# Pairing a minibinder with a strand of an acetyltransferase

An exposed β-strand poses a particular chemical problem. Its backbone offers hydrogen bonds that water can also satisfy, so a partner must line up with it precisely while fitting side chains against the surrounding mix of charged and nonpolar groups. Here the strand belongs to a GNAT family N-acetyltransferase from Micromonosporaceae, and the partner is a 63-residue minibinder. Nothing was measured in a lab: every structure and outcome is a computed prediction.

Target sequence: MTDTVPSYEIEQWSRLAVEARIDELAEIYAEVYSEPPYDSGELWSRSVFVDRTRRQARREGFSFLAARVGHQVVGFSFGLPFAEGSWWAGDATEPPAELRAASKFAVIELLVRKRWRRLGIGHQLMNGLLSGRTERYAILTAVPNADARRLYERWGWVQTGTAQHSPESPVLDALALLLPSAAEP

Starting binder: LSFDTPEGRYAIDFLEDDRVALAHSYFSEKRGKNKLLVQVVPERELLSRIASAIEWVKRKVAQ

A model of the two together, with the target as the first chain:
């Protein structure tokens, strides 16, 4: 019998590592999005995730972190820069002009396998993804009744409005976080 | 809450049920890269887990 402390590692992955292990990531994605409130909706399908993530991994500025326990991936996060003047597609609340104009980093995915939650993994994945960013803001969208929605506010994120990416999509909360680089002269 | 030592950077994230996530990032010369290891411990064990790092900081401040 050992006095084993729960522990995990956070590591950055290259595009090649993401591509090589995309099926493992897709398995985690599908399991997470089978839970309420997502309930395996078509928008949360494995094939949509794989196709989208392969495209996003090729884009400049793609950044990906994995949380591991041993060789097992137990969570991951990734994001992409949004150009100045860009905002969420579809029917989205117009942001304040300063936010619209600013450089932004979009957090696209942040997920943790259910059995590995409440160990701070999500927060570490978020902090690691945003650490050292030079953009003025980070932005994300979240399902209003998902557990993660309350966590983002506790982490300092502020709601700017809503976004509905297509008529078939749910209405999401749009959130932003002012990044430390914004304090530069 | 974070601080730097010769053994790397420590960060503390307070969790539910009187636990903490103690994050230790450091450069691994054997692997030639930075590593981030996070351990989840009872809050009461925090000082014992980082005692040498705390003592090092205390010595530097006192000088």
């Amino acid at each position: 019998m050992t006095d084993t402390v729960p522990s995990y590692e956070i590591e950055q992955w290259s595009r090649l590592a993401v591509e090589a292990r995309i099926d493992e990531l897709a398995e985690i994605y599908a399991e997470v999005y089978s839970e309420p409130p997502y309930d395996s909706g078509e928008l949360w399908s494995r094939s949509v995730f794989v196709d989208r993530t392969r495209r996003q991994a090729r884009r400049e500025g793609f950044s990906f972190l994995a949380a591991r326990v041993g060789h097992q991936v137990v969570g991951f996060s990734f994001g992409l820069p949004f150009a100045e003047g860009s905002w969420w597609a579809g029917d989205a609340t117009e942001p304040p002009a300063e936010l619209r104009a600013a450089s932004k980093f979009a957090v696209i995915e942040l997920l943790v396998r259910k059995r590995w939650r409440r160990l701070g993994i999500g927060h570490q994945l978020m902090n690691g993804l945003l650490s050292g960013r030079t953009e003025r803001y980070a932005i994300l969208t979240a399902v209003p009744n998902a557990d993660a929605r309350r966590l983002y506010e506790r982490w300092g994120w502020v709601q700017t409005g809503t976004a509905q990416h297509s008529p078939e999509s749910p209405v999401l909360d749009a959130l932003a976080l002012l990044l430390p680089s914004a304090a530069e002269p | 809450l974070s601080f730097d030592t010769p053994e790397g950077r420590y960060a503390i994230d307070f969790l539910e049920d009187d636990r903490v996530a103690l994050a230790h990032s450091y450069f691994s010369e054997k692997r030639g890269k930075n590593k981030l290891l996070v351990q989840v411990v009872p809050e009461r064990e925090l000082l014992s887990r980082i005692a040498s790092a705390i003592e090092w900081v205390k010595r530097k401040v006192a000088q």

At the start, binder L36, V38 and V40, in its fourth strand, make backbone hydrogen bonds with target I10, Y8 and P6, respectively. Binder K35 forms a salt bridge with target E9. From neighbouring strands, binder L15, E16 and R19 reach the target loop holding R118 and L119, and binder D13 hydrogen-bonds to target H123. Each round makes substitutions in the template, meaning the best design so far.

## The binder's sheet and its surroundings

In round 1, variant E7D gives a predicted gain in affinity and becomes the template. This binder loop position keeps its charge and makes no lasting target contact with either side chain, so the contacts do not explain the gain.

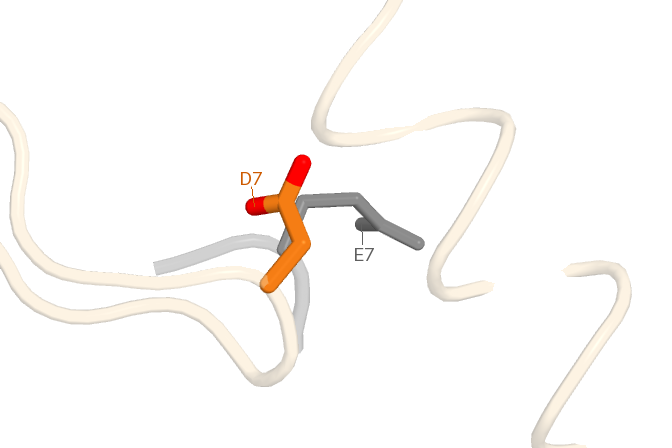
E7D is shown with no target residue near enough to draw; close-ups colour old side chains gray, new ones orange and target residues blue. These views use one predicted model apiece and draw its polar contacts as dashes; a bond that most other predictions lack is treated as absent in the text.

In round 2, L15I/A23L/R49N leaves the binder much weaker by prediction. Binder I15 still rests against target L119, and L23 only grazes target Q124. New polar contacts appear elsewhere, but binder V40 loses its backbone bond to target P6, and V38 its packing against target Q124. Disturbed strand pairing may be the cost, though no single substitution can be blamed.

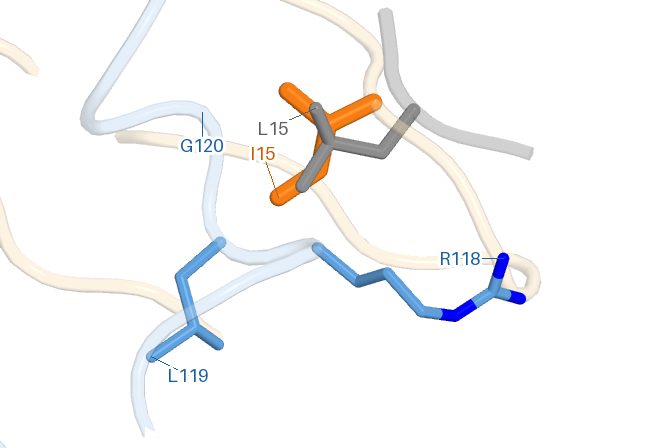
L15I beside target R118, L119 and G120.

In round 3, the E16D/V38Q/V40F complex is predicted to hold together far less tightly than the template's. No reliable pose emerges, so only the old contacts can guide us. Binder E16 paired with target R118, V38 lay against target Y8 and Q124, and V40 against target L119. A shorter acid, a polar amide or a bulky ring could each upset that fit.

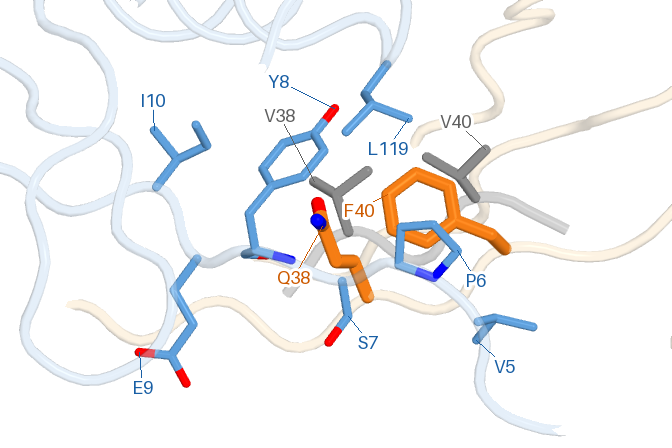
V38Q/V40F laid onto the earlier pose, with target V5 through I10 and L119.

In round 4, A21S/Q39R/V41G brings a large loss of predicted affinity. Binder S21 and R39 only brush the target, and G41 gives up most of valine's contact with target V5. Binder E45 now touches that residue, while D13 loses its bond to target H123. Glycine may also loosen the strand, but its effect is not isolated.

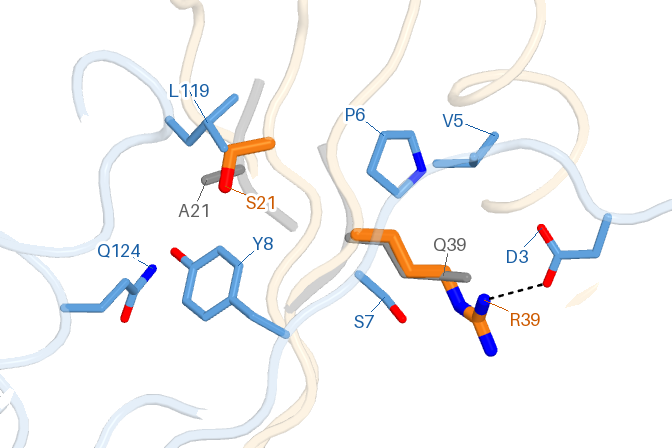
Q39R and A21S near target V5, P6, S7, Y8, L119 and Q124.

## The paired strands near target E9 and I10

In round 5, K35R/L37I makes a stronger predicted binder, and both substitutions are kept. Binder R35 preserves the salt bridge to target E9, despite lying near the like-charged target R68. Binder I37 packs against E9, which leucine only skimmed, although V41 loses its packing on target V5. The closer fit around E9 may help, but the two substitutions cannot be separated.

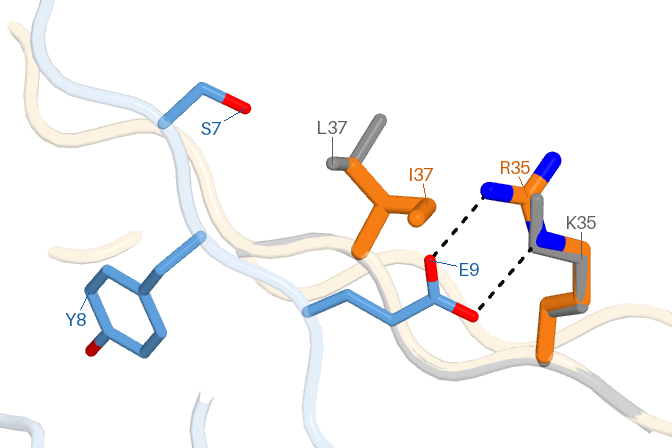
L37I and K35R with target S7, Y8 and E9.

In round 6, the L15M/A23N/L36V variant is expected to bind far less tightly than the template. Binder M15 and V36 keep their predecessors' contacts, and N23 adds a hydrogen bond to target Q124, to which binder D13 also switches. However, binder E16 loses its salt bridge to target R118, and V40 its packing on target L119. The added bonds apparently cannot offset a looser grip on that loop.

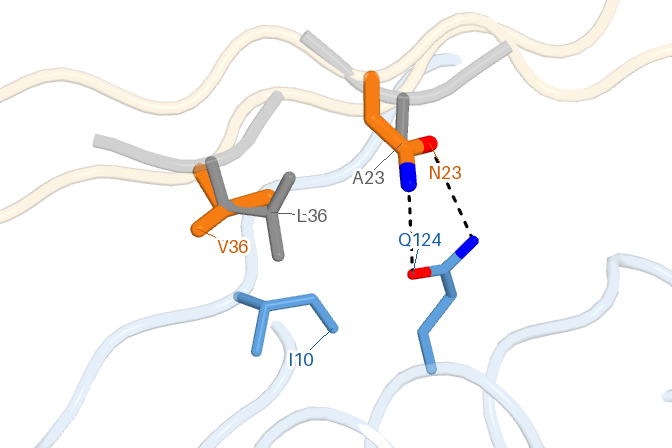
L36V and A23N with target I10 and Q124.

In round 7, L36I/I37L/A51P yields a gain in predicted affinity and becomes the template, returning position 37 to leucine. Binder I36 and L37 maintain the contacts with target I10 and E9, while P51, in the helix, has no steady contact. The new interactions lie further along: binder K33 and R35 pack against target E11, and N34 pairs its backbone with target Q12. This longer pairing plausibly explains the gain, whichever substitution produces it.

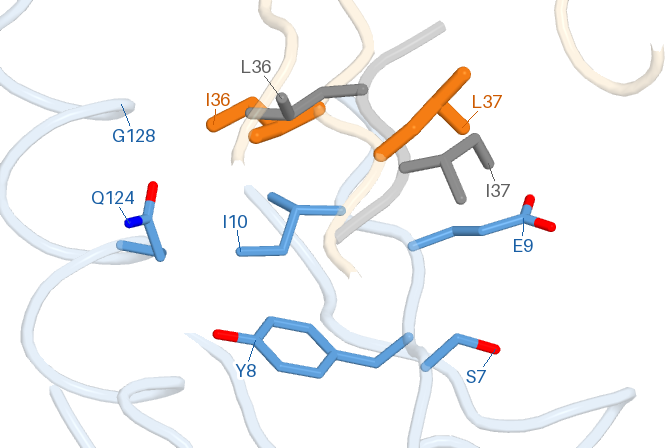
L36I and I37L with target S7 through I10, Q124 and G128.

In round 8, N34V leaves predicted binding about equally good, and the template keeps asparagine. Valine gives up the side-chain hydrogen bond to target Q12 but retains the bonds made by the binder's backbone. The asparagine amide therefore seems to add little.

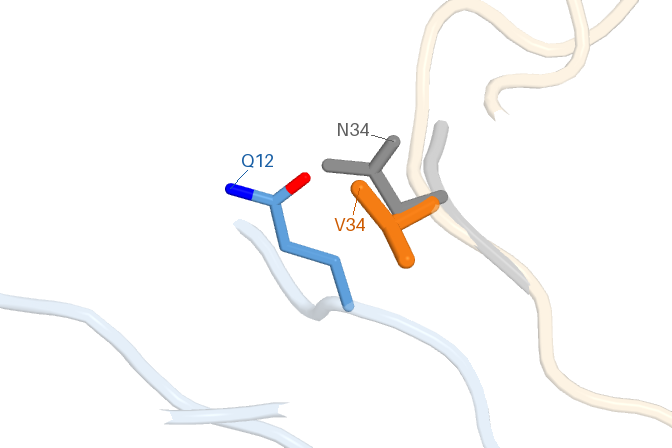
N34V beside target Q12.

In round 9, the D4E/I36M complex is modelled as less tight than the template's. Binder position 4 has no steady target contact either way. Binder M36 keeps its hold on target I10 and also reaches target Q124, but V38 loses its packing there, and R35 its packing and salt bridge with target E11. The longer side chain may displace its neighbours, though a contribution from D4E cannot be excluded.

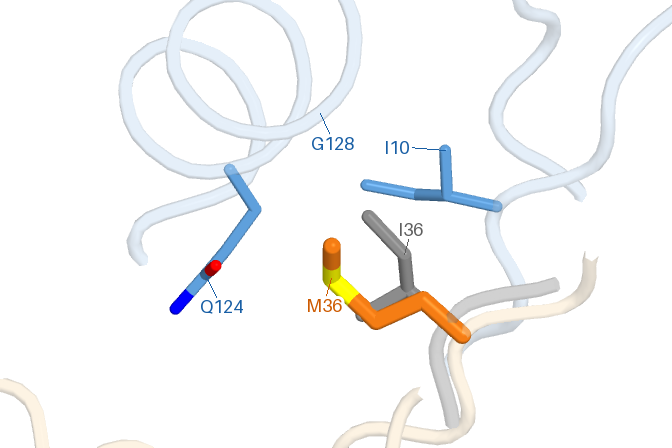
I36M with target I10, Q124 and G128.

## The face toward target Y8 and Q124

In round 10, D13L/V38K/V40I causes a large drop in predicted affinity. The pose is too uncertain to read. Leucine cannot make binder D13's side-chain hydrogen bond to target H123, lysine puts a charge where valine met target Y8, and isoleucine adds bulk by target L119. Any of these could contribute.

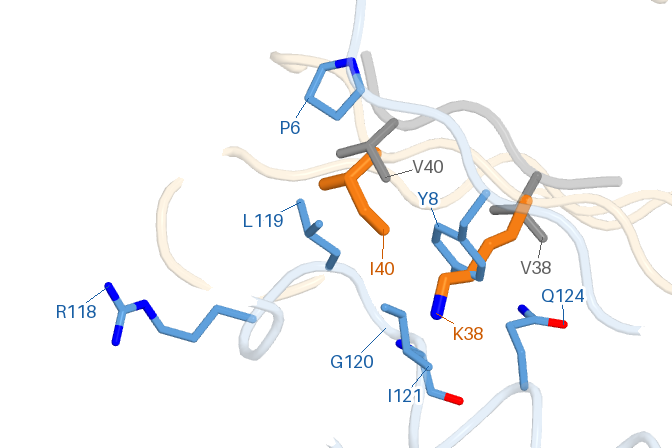
V38K/V40I laid onto the earlier pose, with target P6, Y8, R118 through I121 and Q124.

In round 11, I36F alone leaves a far weaker predicted binder. The ring retains the contacts with target I10 and extends to target G128, while binder R35 again loses its contacts with target E11. Together with round 9, this suggests that extra reach at position 36 disturbs the adjacent pairing.

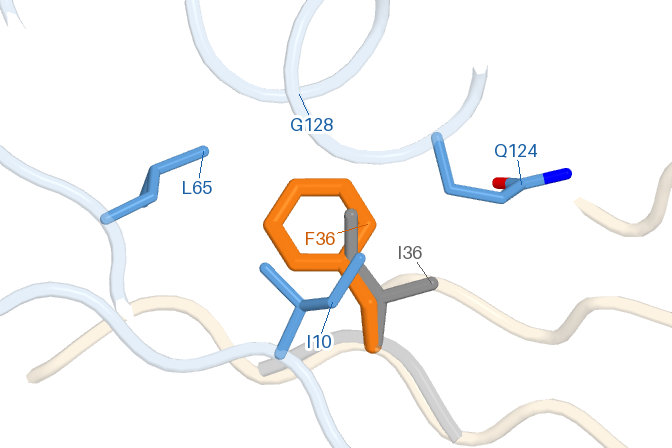
I36F with target I10, L65, Q124 and G128.

In round 12, the K33N/V38N variant is predicted to bind much less tightly than the template. It has no dependable pose. Binder K33 had lain along target E11, and V38 against target Y8. Asparagine removes a complementary charge from the first site and brings polarity to the second, so either could matter.

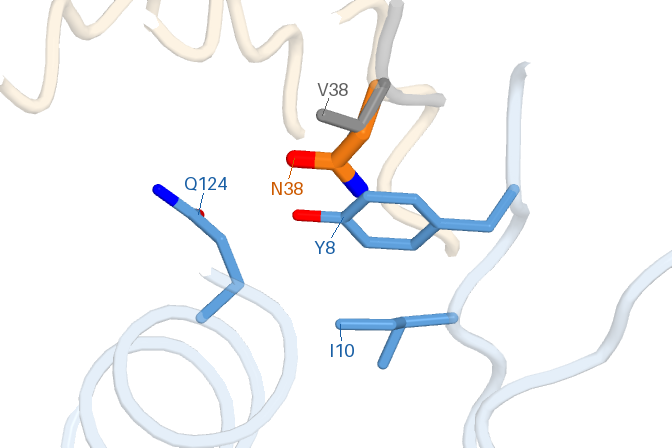
V38N with target Y8, I10 and Q124.

In round 13, V38M produces a large predicted affinity loss. Again the pose is unresolved, but now a single substitution is responsible. Methionine is nonpolar, so hydrophobicity alone is insufficient. Valine's compact, β-branched shape probably both favours the strand and fits against target Y8 and Q124.

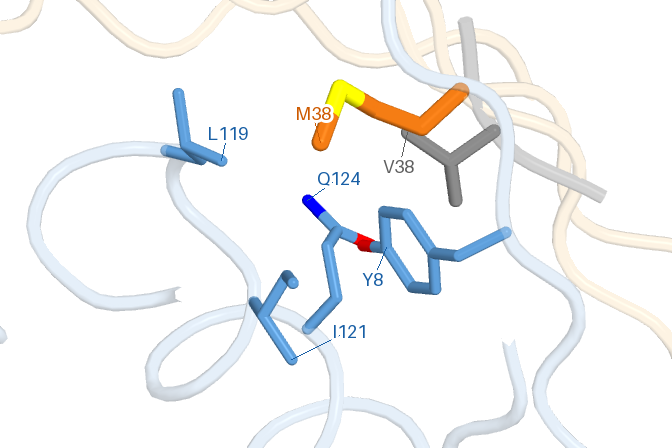
V38M with target Y8, L119, I121 and Q124.

## The binder's helix and sheet

In round 14, F3V/A23S/A53F makes the binder stronger by prediction and is carried forward. Binder positions 3 and 53 have no steady target contact, and S23, like alanine, only grazes target Q124. The contacts offer no explanation. Binder D13 even loses its bond to target H123, which suggests that this bond is dispensable.

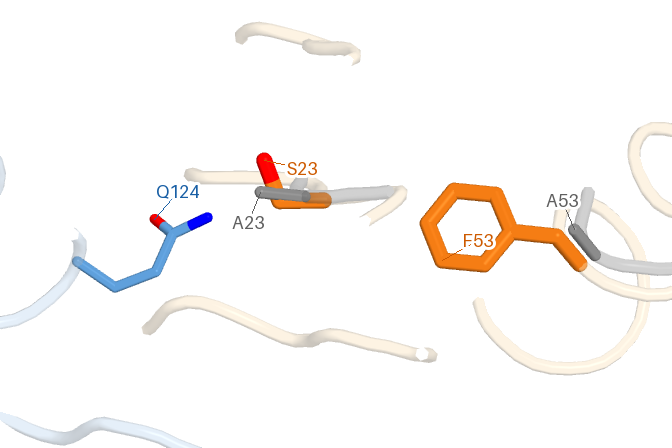
A23S and A53F, with target Q124.

In round 15, the S52D complex is expected to be about as tight as the template's, and the substitution is not kept. Neither side chain at this helix position steadily touches the target. A salt bridge from binder E16 to target R118 reappears without evident benefit.

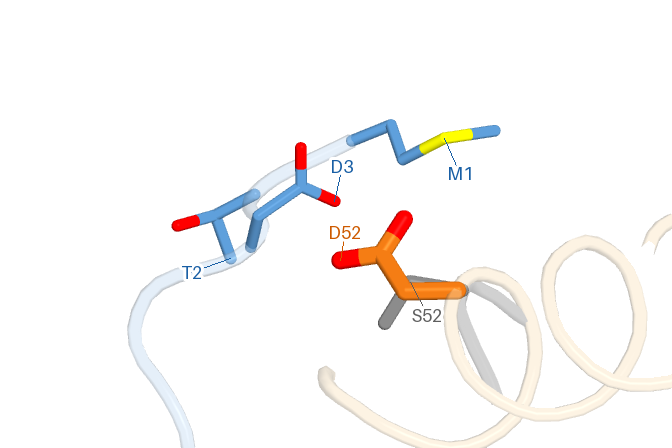
S52D with target M1, T2 and D3.

In round 16, R19E/V38L/R59Q gives a large loss in predicted affinity. No trustworthy pose results. Glutamate cannot donate binder R19's hydrogen bond to the backbone of target R118, and leucine changes the shape facing target Y8, whereas binder R59 had no steady contact to lose. The result fits the sensitivity of position 38 without isolating it.

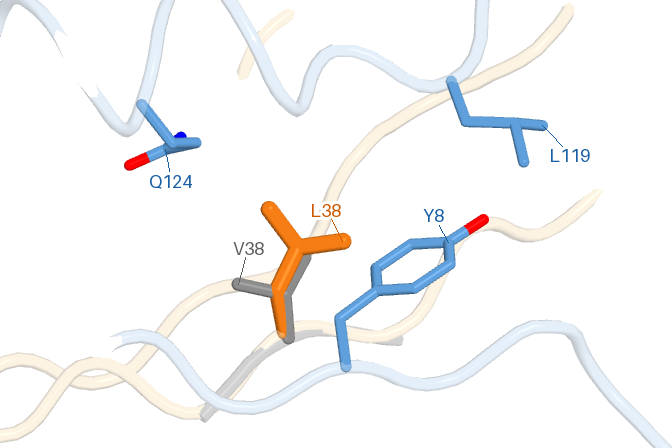
V38L with target Y8, L119 and Q124.

## What the target asks of a binder

The best design is the round 14 template, which carries F3V/E7D/A23S/K35R/L36I/A51P/A53F. It is predicted to bind far better than the start, with a confidently modelled interface.

Final binder: LSVDTPDGRYAIDFLEDDRVALSHSYFSEKRGKNRILVQVVPERELLSRIPSFIEWVKRKVAQ

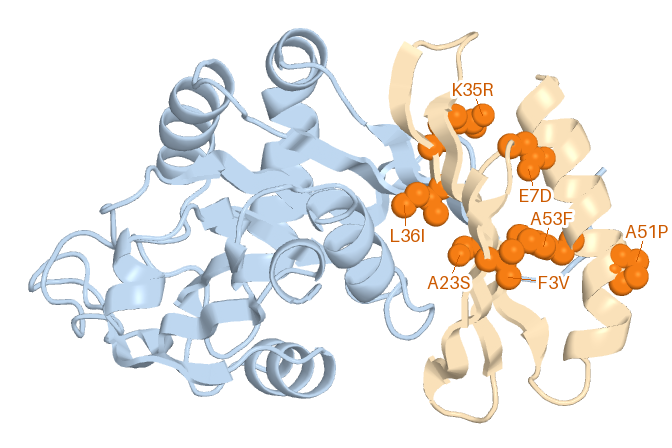
The whole final complex, with the target pale blue, the binder pale orange and side chains that differ from the start as orange spheres.

The predictions favour continuous backbone pairing from binder positions 34, 36, 38 and 40 to target Q12, I10, Y8 and P6. Position 38 favours valine: every variant replacing it fares far worse, although only methionine is tested alone. Position 36 suits isoleucine, while phenylalanine and probably methionine are best avoided. Position 34 accepts asparagine or valine, and valine at 40 and 41 provides packing against target L119 and V5.

Around this core, the favoured design meets target E9 and E11 with basic side chains at binder positions 33, 35 and 60. Binder L37 packs against target E9, W56 against S7 and L15 against L119. Binder R19 bonds to the backbone of target R118, and E16 pairs with target R154. These supporting residues are not tested individually, so their preferences are less certain. Above all, the predictions favour preserving the fit of the paired strands over adding bulk or stray hydrogen bonds around them.